Q: How can a small protein grip a surface where exposed leucines lie among arginines and histidines? That is the problem posed by this site on the UPF0102 protein SAMN05216217_10669 from Gammaproteobacteria.

The target: MTSHALGQLSERQACSLLQQAGLRLLARNYRCRLGELDLVMRDTDTVVFVEVRYRRSNRWGSAEESVDWRKRQRVVNAARHYLLTHPHLADQPCRFDVVAAAGNPEDPQNYRWIRDAFTSQ

The starting 66-residue minibinder: MKRFLGMTREEALELALTILDEYKSGDYPESDDPDNPYAAVSTEEFKERLERKIRRQGFPDFKFPE

Predicted complex (target, then binder):
Amino acid sequence: MTSHALGQLSERQACSLLQQAGLRLLARNYRCRLGELDLVMRDTDTVVFVEVRYRRSNRWGSAEESVDWRKRQRVVNAARHYLLTHPHLADQPCRFDVVAAAGNPEDPQNYRWIRDAFTSQ
Amino acid sequence: MKRFLGMTREEALELALTILDEYKSGDYPESDDPDNPYAAVSTEEFKERLERKIRRQGFPDFKFPE
Repeated sequence: MTSHALGQLSERQACSLLQQAGLRLLARNYRCRLGELDLVMRDTDTVVFVEVRYRRSNRWGSAEESVDWRKRQRVVNAARHYLLTHPHLADQPCRFDVVAAAGNPEDPQNYRWIRDAFTSQ
Repeated sequence: MKRFLGMTREEALELALTILDEYKSGDYPESDDPDNPYAAVSTEEFKERLERKIRRQGFPDFKFPE
């Protein structure tokens, strides 16, 4: 399975996991000039921006599970863009989550949902 | 409890100018939002909508440069 296909599968599985936990999908693959958002979800009144990370193997360590500073800034800027262009959400609380997966992307047990993984600061 | 992402005034201005440029060039994301700001009938209306949102986020005197 190609890297692209694995990314699409892991994003779909992450979305399903979050929906089973009660979150509602607002957007997938939101793109603007400032960056991209993998998933935008709603958890009751909170807007949740979710980054999905997949790795085939744990050989390479966990560096890819953390959002580096530059990528975090792009995600935060894209989230700001999203909120400013969706007026009914602009006053809602928000947070950034990570769904990290490794190994077989078809196995839901290989997924970890890290709530509030980073802040806009 | 998290505020609307903690923008500085400079960041808010840069974001607003980017969004305005996307609108003017037609290079903006598709939106399913019934209040889609890109559906504004004129650049002036679009600017007014965006100014209002930014003011609500803690910049009560925000206005696009002339």

A: Leucines favor burial, while charged groups need partners or water. Every structure and outcome here is computed, with no experimental confirmation.

Q: The binder's E22, in its first helix, hydrogen-bonds to the target's H81 and R33 backbone. Is E22K a gain or a loss?

A: Seemingly a large loss, with no reliable pose predicted. Lysine cannot accept those hydrogen bonds and probably repels R33.

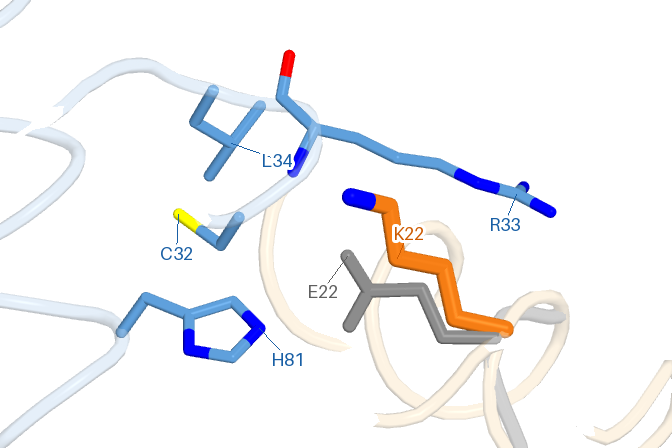
E22K overlaid on the earlier pose near R33 and H81, with the old side chain gray, the new orange and target residues blue. In every panel, a dashed line is a polar contact in that particular model; a bond that most other predictions lack is treated as absent in the text.

Q: In the binder's central loop, S31 hydrogen-bonds to target H86 and P37 touches T85. Could S31I with P37T boost binding?

A: No, predicted binding stays level. I31 meets T85 while T37 loses steady contact, so the original contacts look replaceable.

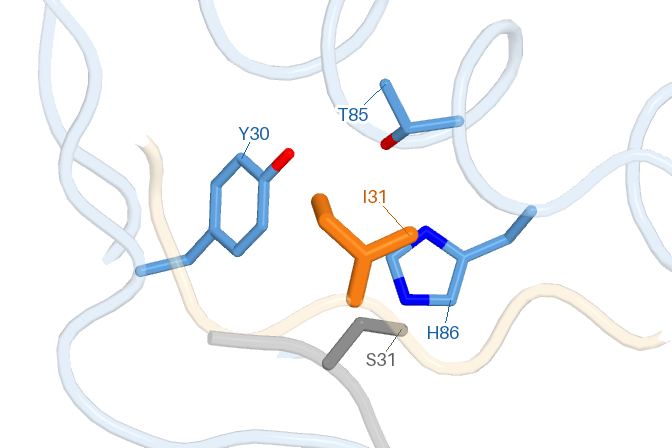
S31I with target Y30, T85 and H86.

Q: Binder L5 nestles against target A79, R80, L83 and C94, S25 hydrogen-bonds to R33, and Y38 touches T85. Is L5S with S25Q and Y38H a downgrade?

A: Yes, a predicted downgrade, with an uncertain pose. Losing leucine's nonpolar bulk may hurt, though any of the changes could be responsible.

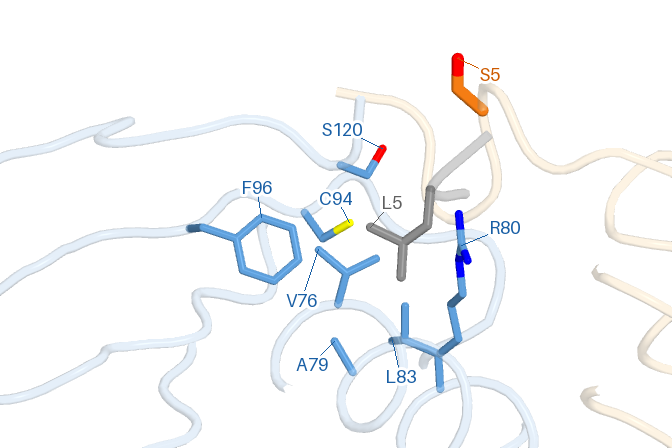
L5S overlaid on the earlier pose near target A79, R80, L83 and C94.

Q: Binder loop residue F4 grazes target R80, L83, L84 and A90, and D35 grazes P87. Is F4N with D35Q bad news?

A: No, the prediction is neutral. N4 holds no steady contact and Q35 still grazes P87, suggesting neither original contributes much.

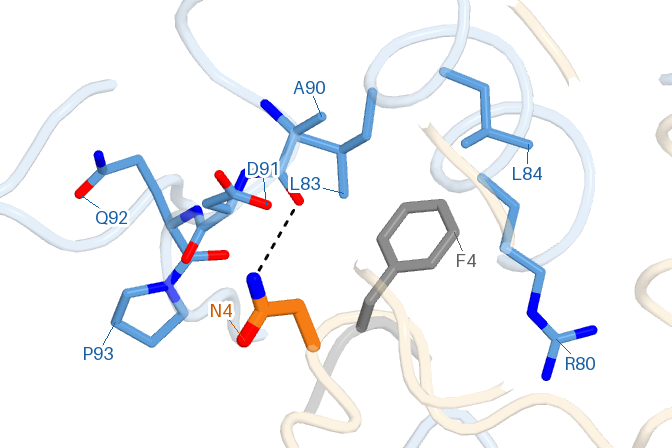
F4N near target R80, L83, L84 and A90.

Q: Binder G6 brushes target R80, M7 rests against it, and Y38 touches T85. Do G6K, M7F and Y38F tighten or loosen binding?

A: Neither, by the prediction. K6's backbone bonds to R80 and F7 adds L84, but other loop contacts with T85 and H86 disappear, perhaps offsetting this. F38 keeps T85, so the hydroxyl seems dispensable.

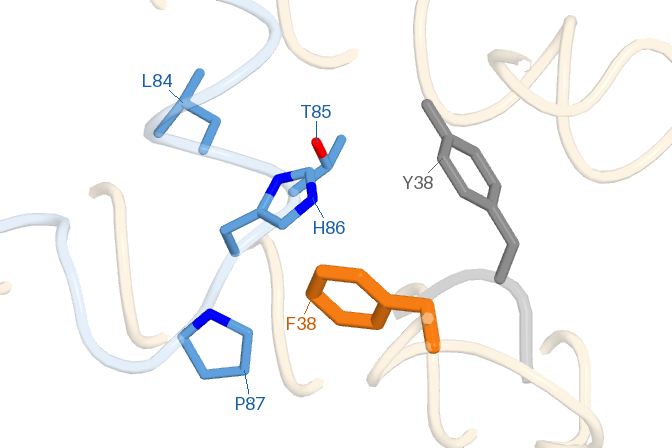
Y38F near target T85, with the old binder overlaid on the new pose.

Q: Binder F4 skims the target's leucines, E22 holds R33 and H81, and Q57 bonds to A90's backbone. How would F4P, E22A and Q57R shift binding?

A: It would likely weaken greatly, and no dependable pose emerges. Removing E22's carboxylate again is a plausible cause, though not isolated here.

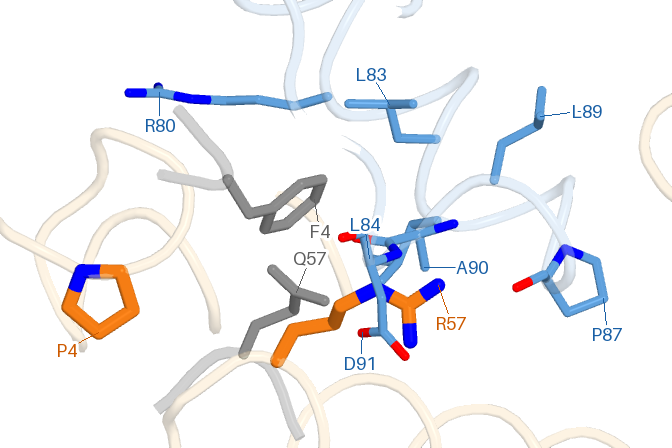
Q57R and F4P overlaid on the earlier pose near target L83, L84 and A90.

Q: Binder D21 forms a salt bridge with target R33, S31 bonds to H86, and L50 covers L84. Are D21H, S31G and L50S a gain or a loss?

A: Seemingly a loss, with the modelled pose in doubt. Giving up a charge pair or nonpolar cover could each explain it.

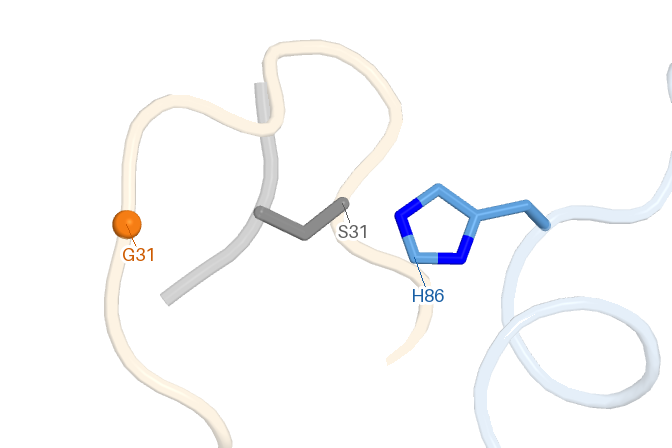
S31G overlaid on the earlier pose near target H86.

Q: K53, in the binder's second helix, lies against target L84 and P87. Could K53T boost binding?

A: Yes, the predicted boost is large, and this becomes the baseline. T53 keeps L84, and binder Q57 now settles against A90. A compact, uncharged side chain probably suits this nonpolar patch better than lysine.

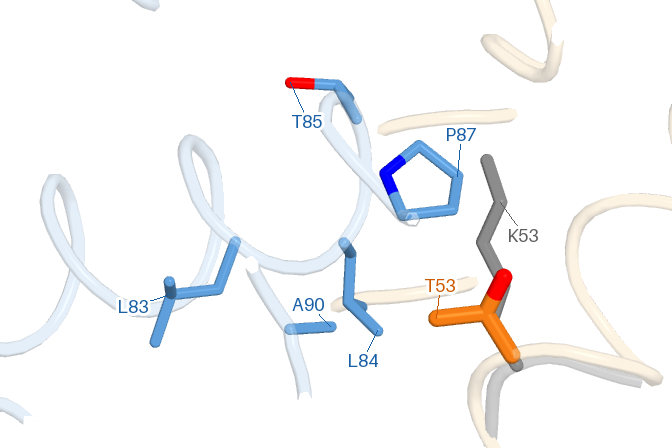
K53T with target L84, P87 and A90.

Q: Binder D35 has no steady target contact in this baseline. Is D35I a downgrade?

A: No, a lateral move in the prediction. Isoleucine finds no partner either, which probably explains the indifference.

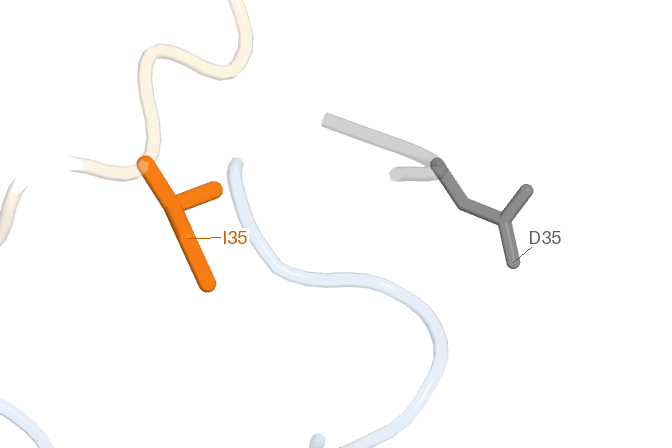
D35I, with the old binder overlaid on the new pose and no target residue close enough to draw.

Q: L15, in the binder's first helix, sits against target R80, H81 and L84. Is L15F bad news?

A: Yes, predicted binding suffers. F15 reaches L34 and N77 but loses H81. The rigid ring may fit this spot less well, despite touching more of the target.

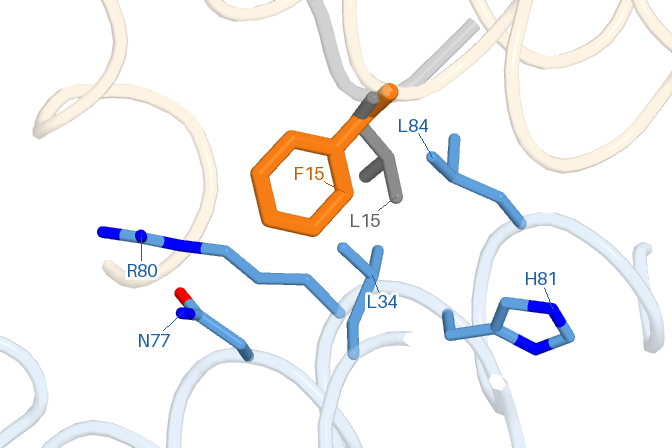
L15F among target L34, N77, R80, H81 and L84.

Q: Binder R3 lacks steady contact, while Q57 touches target A90 and hydrogen-bonds to its backbone and to D91. Do R3A and Q57W tighten or loosen binding?

A: Tightened, by the look of the prediction, giving a new baseline. W57 spreads over R80, L83, L84 and A90, retaining the A90 bond, and A3's backbone bonds to R80. Binder L5 leaves A79 and L83. The indole plausibly buries the leucines well, but either change may contribute.

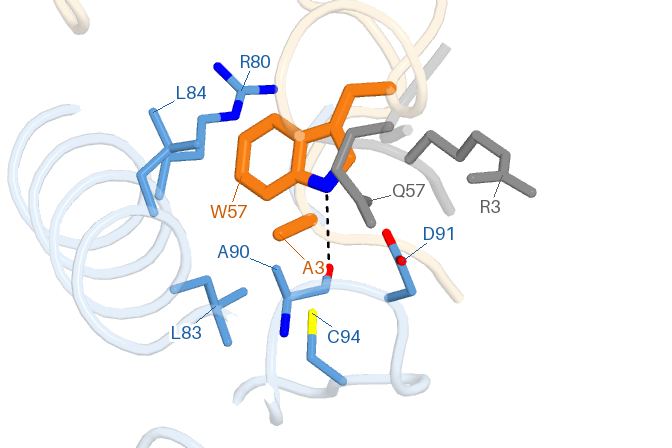
Q57W and R3A with target R80, L83, L84 and A90.

Q: The binder's E11 now only grazes target R80, D35 grazes H86, and T53 touches L84. How would E11Y, D35G and T53V shift binding?

A: It would probably strengthen, and all three carry forward. Y11 lies against N77 and R80 and hydrogen-bonds to both, V53 covers L84, P87 and A90, and G35 has no steady contact. Valine replaces threonine's hydroxyl with a methyl, which should suit that patch, though the credit cannot be divided.

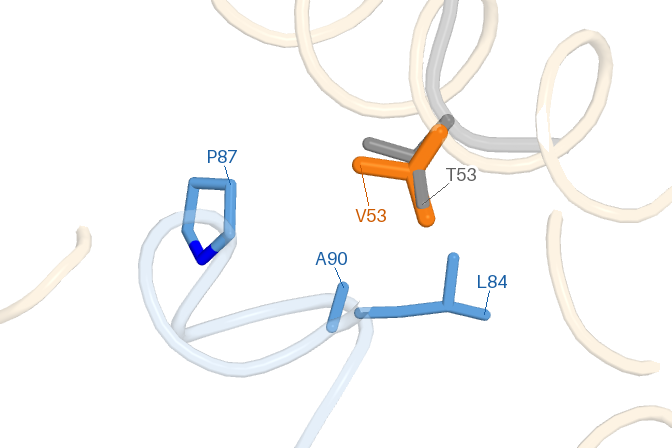
T53V with target L84, P87 and A90.

Q: Binder L5 now touches target Q121 and bonds through its backbone to R80 and S120, while R56 pairs with D91. Is L5A with R56P a gain or a loss?

A: A predicted loss. A5 keeps only the R80 bond, and P56 loses D91. Proline may also distort the second helix.

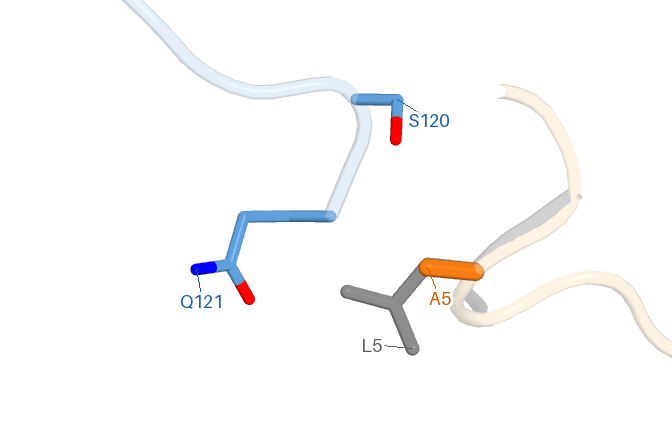
L5A near target S120 and Q121.

Q: Binder loop residue N36 has no steady target contact. Could N36S boost binding?

A: No, binding likely stays level. Serine also stays clear of the target, so little seems at stake.

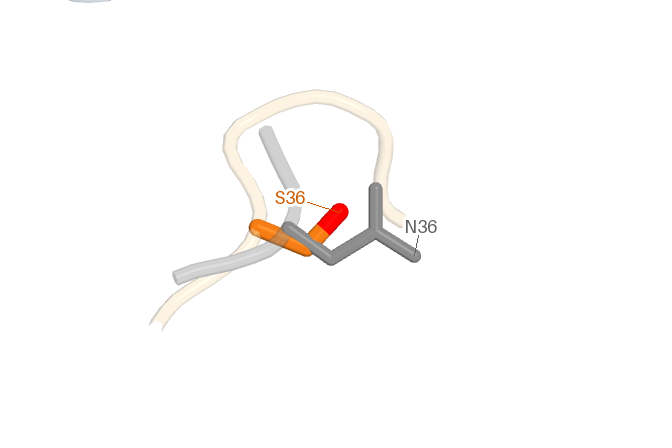
N36S, with no target residue close enough to draw.

Q: Binder F4 brushes target R80, P29 touches Y30, C32 and H81, and L50 covers L84. Is F4E with P29A and L50M a downgrade?

A: No, it is predicted to be about even. A29 loses H81, while M50 still covers L84. E4 bonds to C94's backbone as binder M1 lets go of it, so the tail may just be trading contacts.

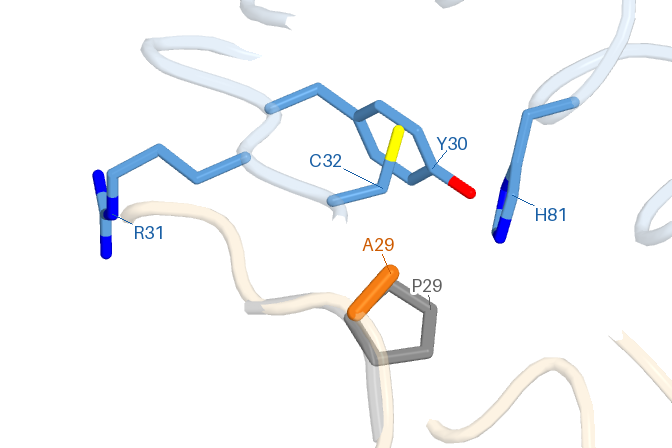
P29A with target Y30, C32 and H81.

Q: Binder A3's backbone bonds to target R80, Y11 bonds to N77 and R80, and S31 touches Y30. Are A3L, Y11F and S31Y bad news?

A: Yes, modelled binding suffers. L3 tucks among F49, A79, L83, C94 and F96, and Y31 keeps Y30. However, F11 lacks tyrosine's hydrogen bonds, and binder E22 and S25 lose bonds to R33. Those polar losses may outweigh the added burial.

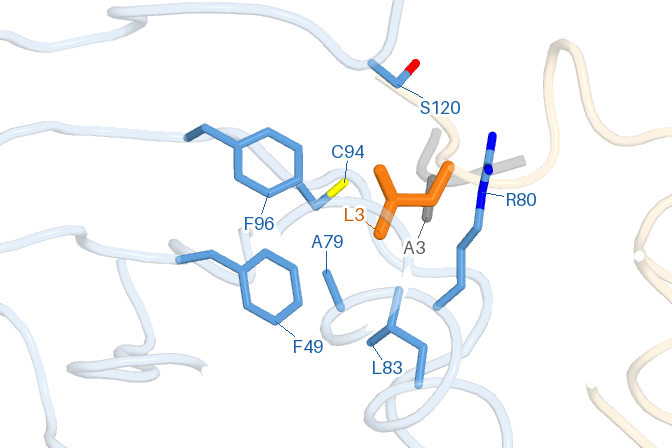
A3L among target F49, A79, L83, C94 and F96.

Q: Which design comes out best overall?

A: The one carrying R3A, E11Y, D35G, K53V and Q57W, predicted to be far better than the start, with a confident interface.

Its sequence: MKAFLGMTREYALELALTILDEYKSGDYPESDDPGNPYAAVSTEEFKERLERVIRRWGFPDFKFPE

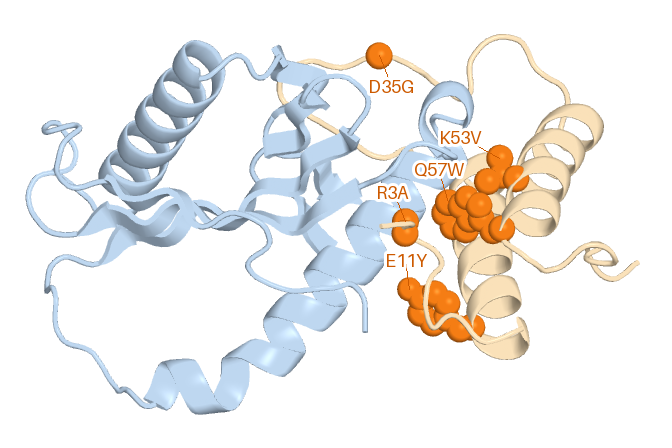
The final complex, with the target pale blue, the binder pale orange and changed side chains as orange spheres.

Q: What does this target want from a binder?

A: The predictions favor nonpolar cover around target L83, L84, P87 and A90: a compact, uncharged residue at binder position 53, tryptophan at 57, and L15, I19, L50 and I54 against L84. They also favor polar partners, with binder E22 at target H81 and R33, D21 and D27 at R33, Y11 at N77 and R80, and R56 at D91. The evidence is clearest at 15, 22 and 53, where changes stand alone.

They disfavor lysine at binder positions 22 and 53 and phenylalanine at 15. More tentatively, they discourage shrinking L5, making 50 small and polar, putting proline at 56, or removing Y11's hydroxyl. Positions 35 and 36 appear tolerant.